# Design review: a minibinder for an Acidiphilium LprI family protein

The surface under review is a mostly helical face of a lysozyme inhibitor LprI family protein from Acidiphilium, where small nonpolar side chains lie among polar and charged ones. A 66-residue minibinder covers it, mainly with its first helix and first strand. All structures and binding outcomes here come from computation, not measurement.

Target sequence: MGLKLGCAALVALAALPVTARAQTQLEMNQQAQADYTLADARLNAVYTRVMHDLAPSRRPLLIVAERDWITYRDAECAYRTSGSIGGSIHPLEVLTCRTELTRARARTLARSDCRQGDPACQ

Starting binder sequence: MDELIDDFIRFVEALIKNIPPGKIVDIRLFLEDDNDNLKVRIRIDGKEREYTAEEFLKILEELEKQ

Each mutant is built on the parent, the best design so far, and its edits are dropped unless it becomes the new parent. Residues belong to the binder unless marked as the target's.

1. N18D changes a first-helix residue with no lasting target contact, and P21N replaces a loop proline resting against target Q30. Relative to the parent, the pair seems to leave predicted complex formation unaffected. N21 adds a hydrogen bond to target Q30, with no evident benefit, and D18 stays clear.

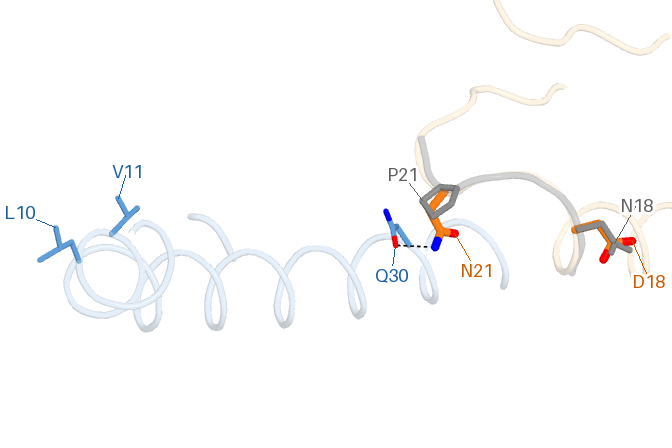
P21N and N18D near target L10, V11 and Q30, with old side chains in gray, new ones in orange and target residues in blue. Dashes in these pictures mark polar contacts in a single prediction; the text counts only contacts that most of the models share.

2. R28L removes a first-strand arginine that forms a salt bridge with target D40 and touches target N44. L38M alters a second-strand leucine that grazes target T48. Together they produce far looser predicted binding, with no reliable placement of the binder. Leucine cannot pair with an aspartate, which is a plausible cause, although L38M may contribute.

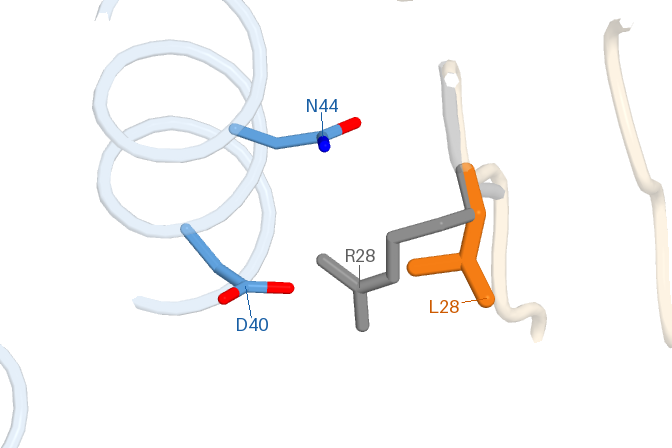
R28L, overlaid on the parent's pose, beside target D40 and N44.

3. I5Y enlarges a first-helix residue lying against target R49, and D26S removes a first-strand acid close to target D40. This mutant is predicted to bind better and becomes the parent. Y5 reaches both T48 and R49 on the target, while S26 makes no lasting contact. Broader packing and relief of charge repulsion could each explain the gain.

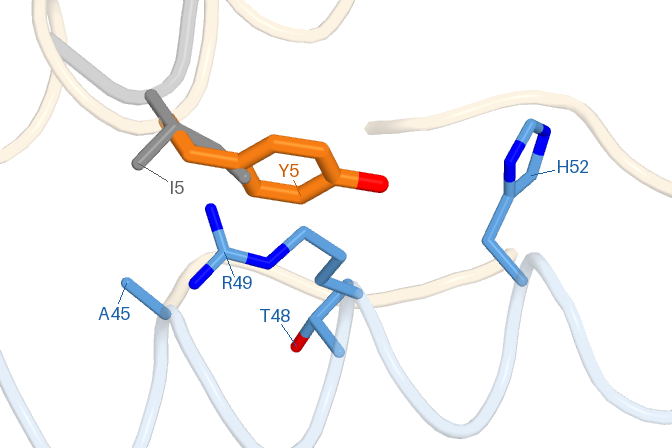
I5Y among target A45, T48, R49 and H52.

4. P21A changes the proline, now against target Q33. L29R replaces a first-strand leucine whose backbone hydrogen-bonds to target N44 and T48, and which also rests on that threonine. In the model, the edits strongly disfavor complex formation, and no dependable pose emerges. A long, positive side chain probably fits poorly at this close contact near target R49.

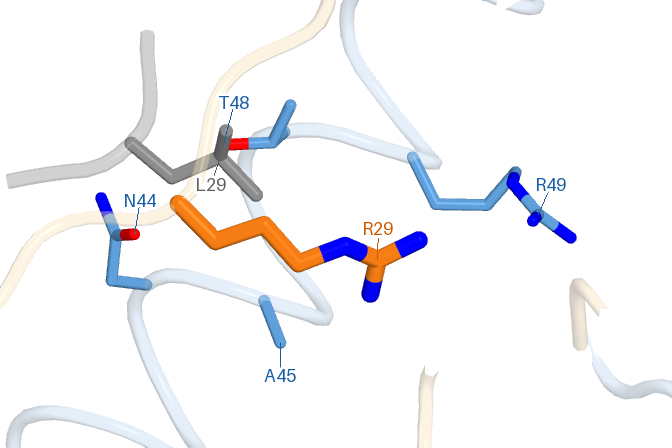
L29R with target N44, A45, T48 and R49.

5. F8Y and V12I enlarge first-helix residues that both cover target A41, with V12 also touching target L38. They produce much looser computed binding. Y8 hydrogen-bonds to target N44 and I12 reaches target T37, but the binder shifts and L29 loses its hold on target T48. The snug fit over the alanine may leave little room for added bulk.

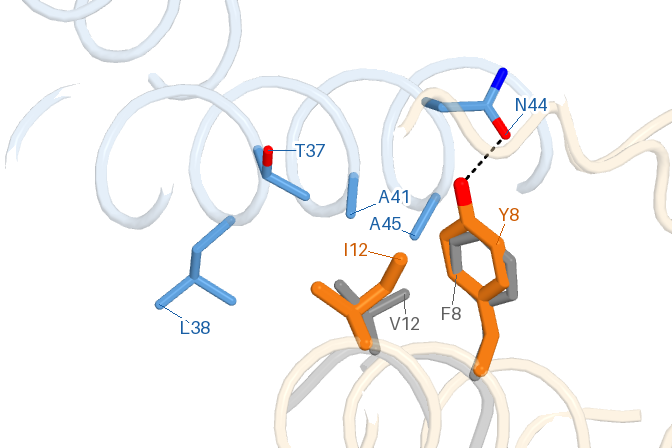
F8Y and V12I with target T37, L38, A41, N44 and A45.

6. L29Y puts a ring on the leucine anchored at target N44 and T48, and L38T shortens the leucine skimming target T48. The mutant is expected to bind far worse. Y29 keeps the backbone hydrogen bonds and reaches target A45, but Y5 leaves target T48 and I9 leaves target A41. The ring may crowd the neighboring helix, or T38 may support the fold less well.

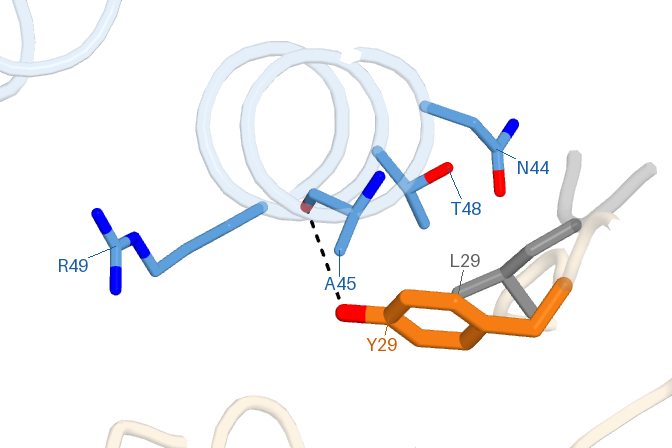
L29Y beside target N44, A45, T48 and R49.

7. F8L removes the ring over target A41. D36Y replaces a second-strand aspartate that touches target H52 and pairs with target R59. Relative to the parent, they seem to weigh heavily against predicted complex formation. L8 only brushes target A45, Y36 has no lasting contact, and L29 disengages from target T48. Lost packing and the lost salt bridge are both credible causes.

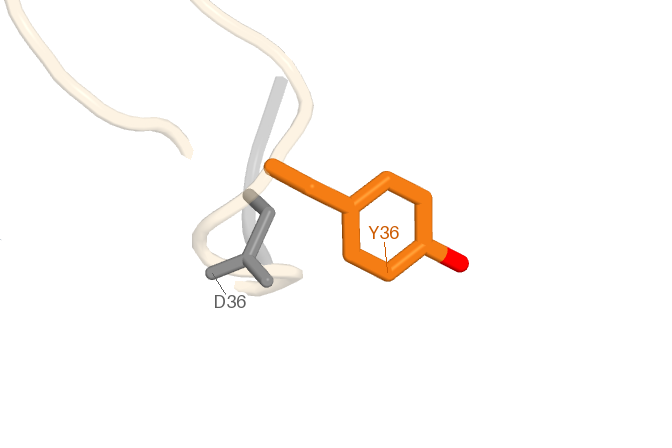
D36Y, with the parent overlaid on the mutant's pose and no target residue near enough to draw.

8. Y5T shrinks the tyrosine spanning target T48 and R49, while E13W replaces a first-helix glutamate that touches target L38 and pairs with target R42. The result is far looser predicted binding, without a trustworthy pose. Giving up an aromatic contact and a charge pair together probably leaves the helix poorly held.

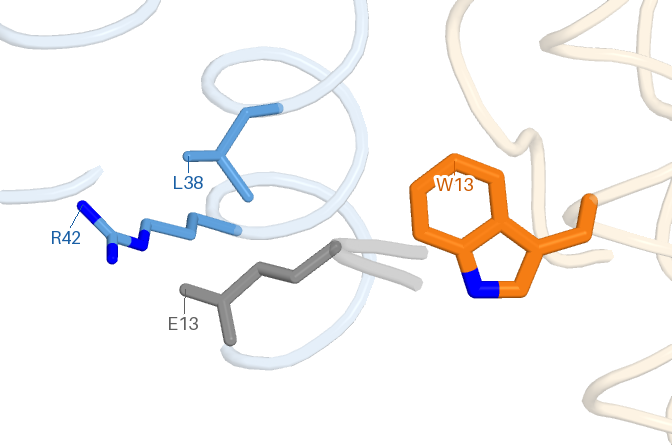
E13W, overlaid on the parent's pose, near target L38 and R42.

9. I16F alters the first-helix residue against target A34, T37 and L38, and L29T alters the anchor at target N44 and T48. This mutant binds much worse in the model. F16 keeps the same partners. T29 hydrogen-bonds to both target residues but loses the packing and backbone bond at T48, suggesting that polar contacts are a poor substitute for leucine's fit. F16 may share responsibility.

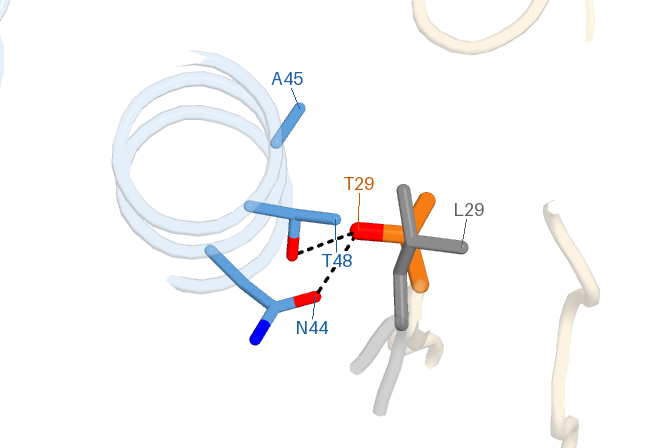
L29T with target N44, A45 and T48.

10. Y5K replaces the ring on target T48 and R49, and P21Y replaces the proline at target Q33. The edits seem to disfavor modelled complex formation. Y21 spreads across target N29, Q30 and Q33, while K5 touches target A45 and brings a positive charge close to target R49. Repulsion and the missing ring likely outweigh the extra loop contact.

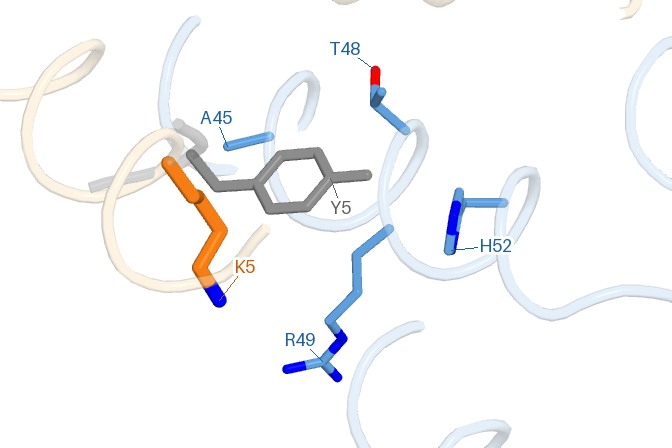
Y5K among target A45, T48, R49 and H52.

11. Y5I restores the original residue in place of the tyrosine on target T48 and R49, and P21E changes the proline touching target Q33. Compared with the parent, they produce looser predicted binding. E21 hydrogen-bonds to target Q30, but I5 reaches only target R49. Since S26 is still present, this points to the tyrosine having value of its own, though P21E clouds the comparison.

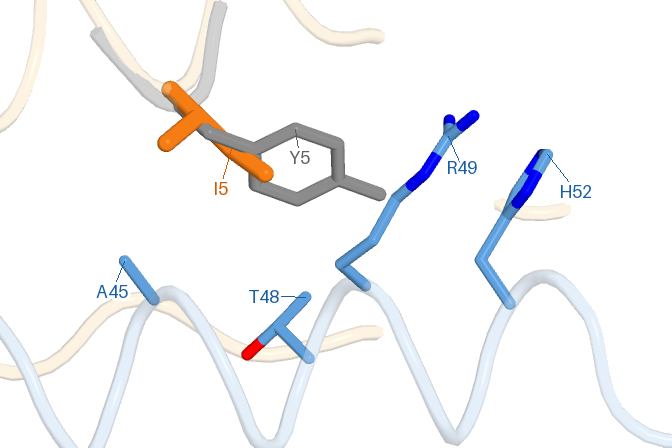
Y5I with target A45, T48, R49 and H52.

12. R28F removes the partner of target D40, and L31V shortens a first-strand leucine touching target T48, M51 and H52. The mutant is predicted to bind worse. F28 lies against target N44, and V31 retains only target H52. The lost salt bridge and the reduced nonpolar coverage could both matter.

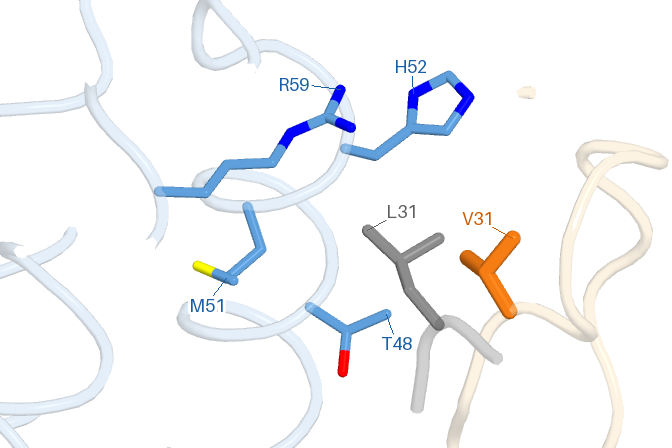
L31V near target T48, M51, H52 and R59.

13. V12I enlarges the valine over target L38 and A41, and L29N makes the anchor at target N44 and T48 polar. In the prediction, they strongly disfavor complex formation. I12 keeps only target A41, and N29 has no lasting contact, even through its backbone. Position 29 again appears sensitive, but V12I has also featured in an earlier large loss.

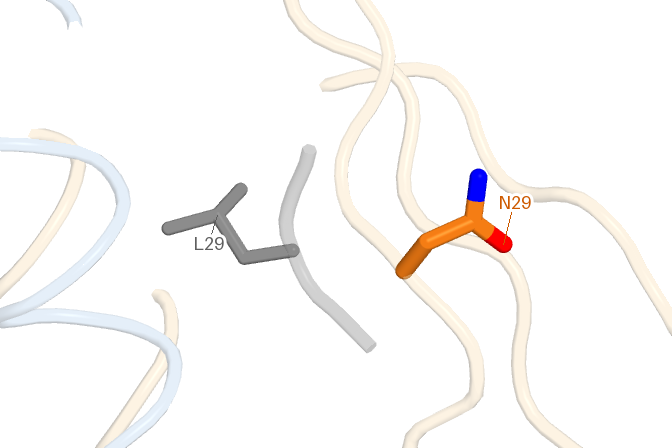
L29N, with the parent overlaid on the mutant's pose and no target residue close enough to show.

14. L31T replaces the leucine against target T48, M51 and H52, and L38R replaces the one at the fringe of target T48. They produce looser computed binding. R38 and D36 gain hydrogen bonds to target H52, while T31 merely grazes target T48. The new bonds apparently do not make up for lost packing.

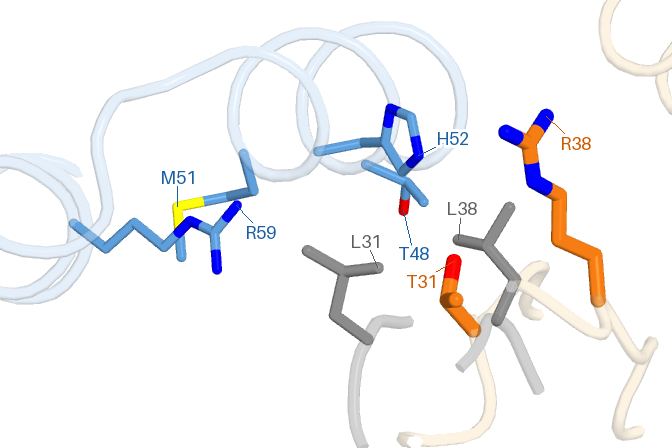
L31T and L38R with target T48, M51, H52 and R59.

15. F8E puts an acid in place of the ring over target A41, and I16Y enlarges the isoleucine on target A34, T37 and L38. The mutant is expected to bind far worse, and the model cannot place it with confidence. Burying a charge against an alanine is probably costly, and the tyrosine may add strain.

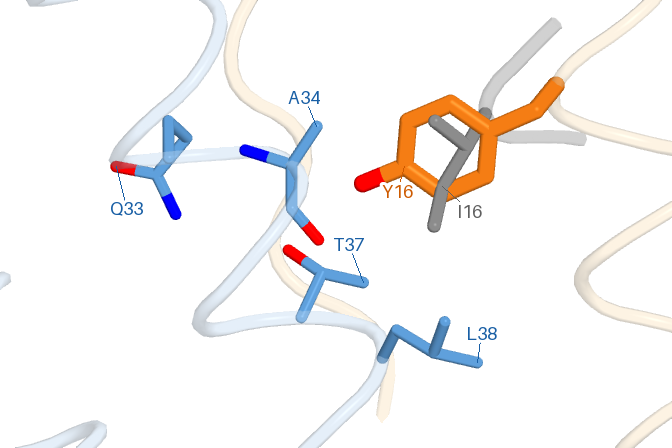
I16Y, overlaid on the parent's pose, beside target Q33, A34, T37 and L38.

16. M1D changes the N-terminal residue and F56W changes one in the second helix, neither of which has a lasting target contact in the parent. The pair seems to favor predicted complex formation, and this mutant becomes the parent. Neither new side chain engages the target, and some packing by I9, L29 and D36 disappears, so the contacts do not explain the gain.

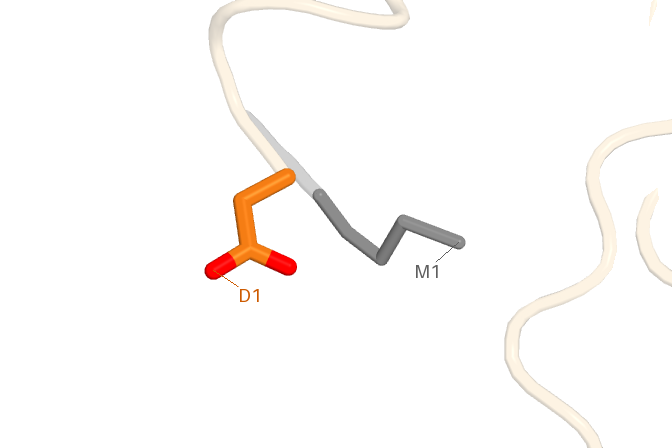
M1D, with no target residue near enough to draw.

17. E13D shortens the glutamate, which in this parent rests on target L38, and R28F takes away the salt bridge to target D40. They produce much looser modelled binding. D13 loses contact, and F28 again settles against target N44. An aromatic ring seems not to replace the charge pair, and aspartate may be too short or too poor a helix former.

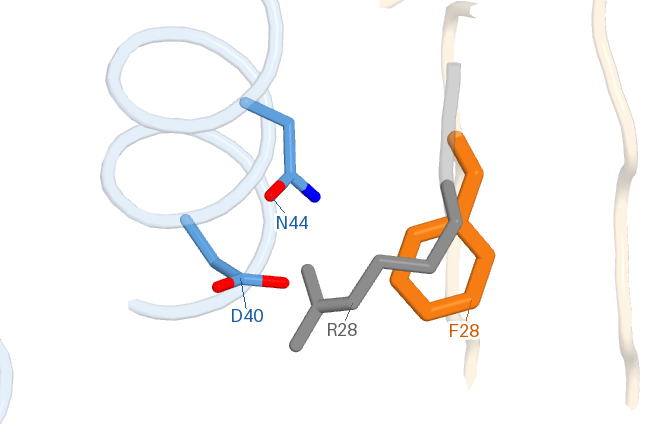
R28F beside target D40 and N44.

18. L29F replaces the leucine now touching target A45 and bonded through its backbone to target N44 and T48. L38V trims the leucine skimming target T48. This mutant is predicted to bind far worse. F29 touches target A45 and T48 but loses the backbone bond to the latter, Y5 comes off target T48, and V38 stays clear. As with tyrosine, a ring may crowd this site, though both mutants also alter binder L38.

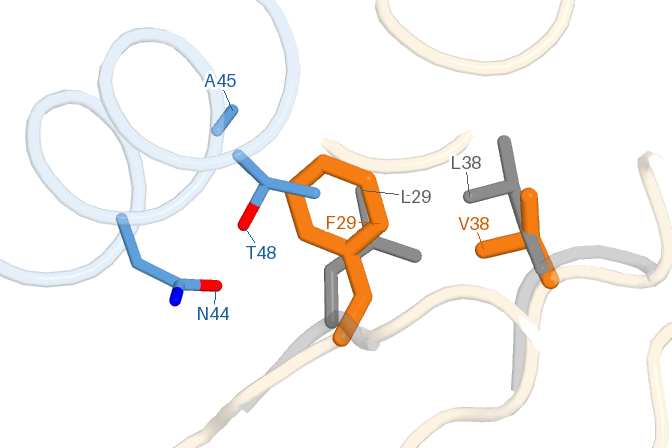
L29F and L38V near target N44, A45 and T48, with the parent overlaid on the mutant's pose.

19. L31W enlarges the leucine now touching target T48 and H52, and K47D reverses a charge on the third strand that has no lasting target contact. Relative to the parent, they seem to favor computed complex formation, and both are kept. W31 rests against target H52, L29 regains its packing against target T48, and D47 stays clear. The broad indole may suit the histidine, but an indirect effect of K47D is also possible.

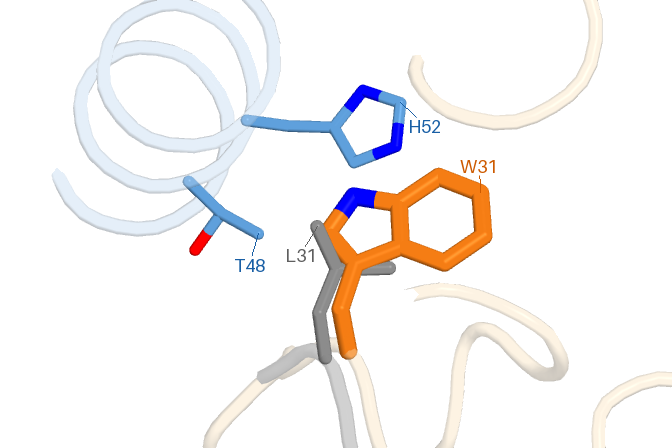
L31W with target T48 and H52.

That last mutant is the best design overall and is predicted to bind far better than the start, with a confidently modelled interface. It carries M1D, I5Y, D26S, L31W, K47D and F56W.

Final binder sequence: DDELYDDFIRFVEALIKNIPPGKIVSIRLFWEDDNDNLKVRIRIDGDEREYTAEEWLKILEELEKQ

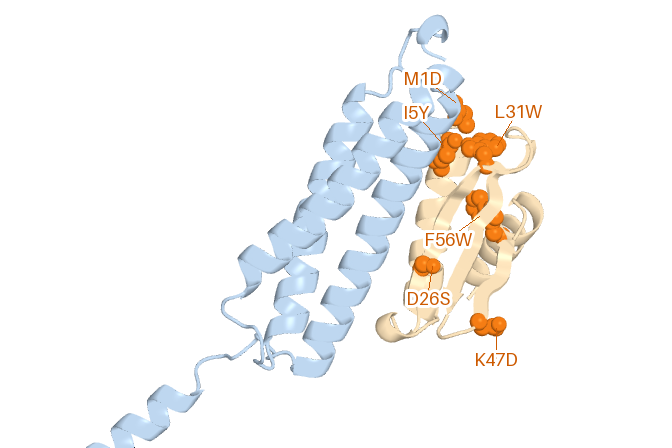
The final complex, with the target in pale blue, the binder in pale orange and side chains that differ from the start as orange spheres.

Every mutant pairs two edits, so preferences at single positions remain inferences. The predictions favor a closely fitted nonpolar helix face: F8 and V12 over target A41, I16 against target A34, T37 and L38, and tyrosine at position 5 across target T48 and R49. Along the strand, they favor leucine at 29, its backbone bonded to target N44 and T48, and a large nonpolar residue such as tryptophan at 31 against target H52. Complementary charges flank this patch in the final model, with R28, E13 and D2 meeting target D40, R42 and R115, respectively.

The predictions argue against aromatic, polar or charged replacements for L29, smaller residues at 5 or 31, changes to the F8 and V12 pair, a positive charge beside target R49, and loss of the R28 salt bridge. Extra hydrogen bonds at the edges bring no evident gain, so the modelled preference is for keeping the central packing and backbone bonds intact.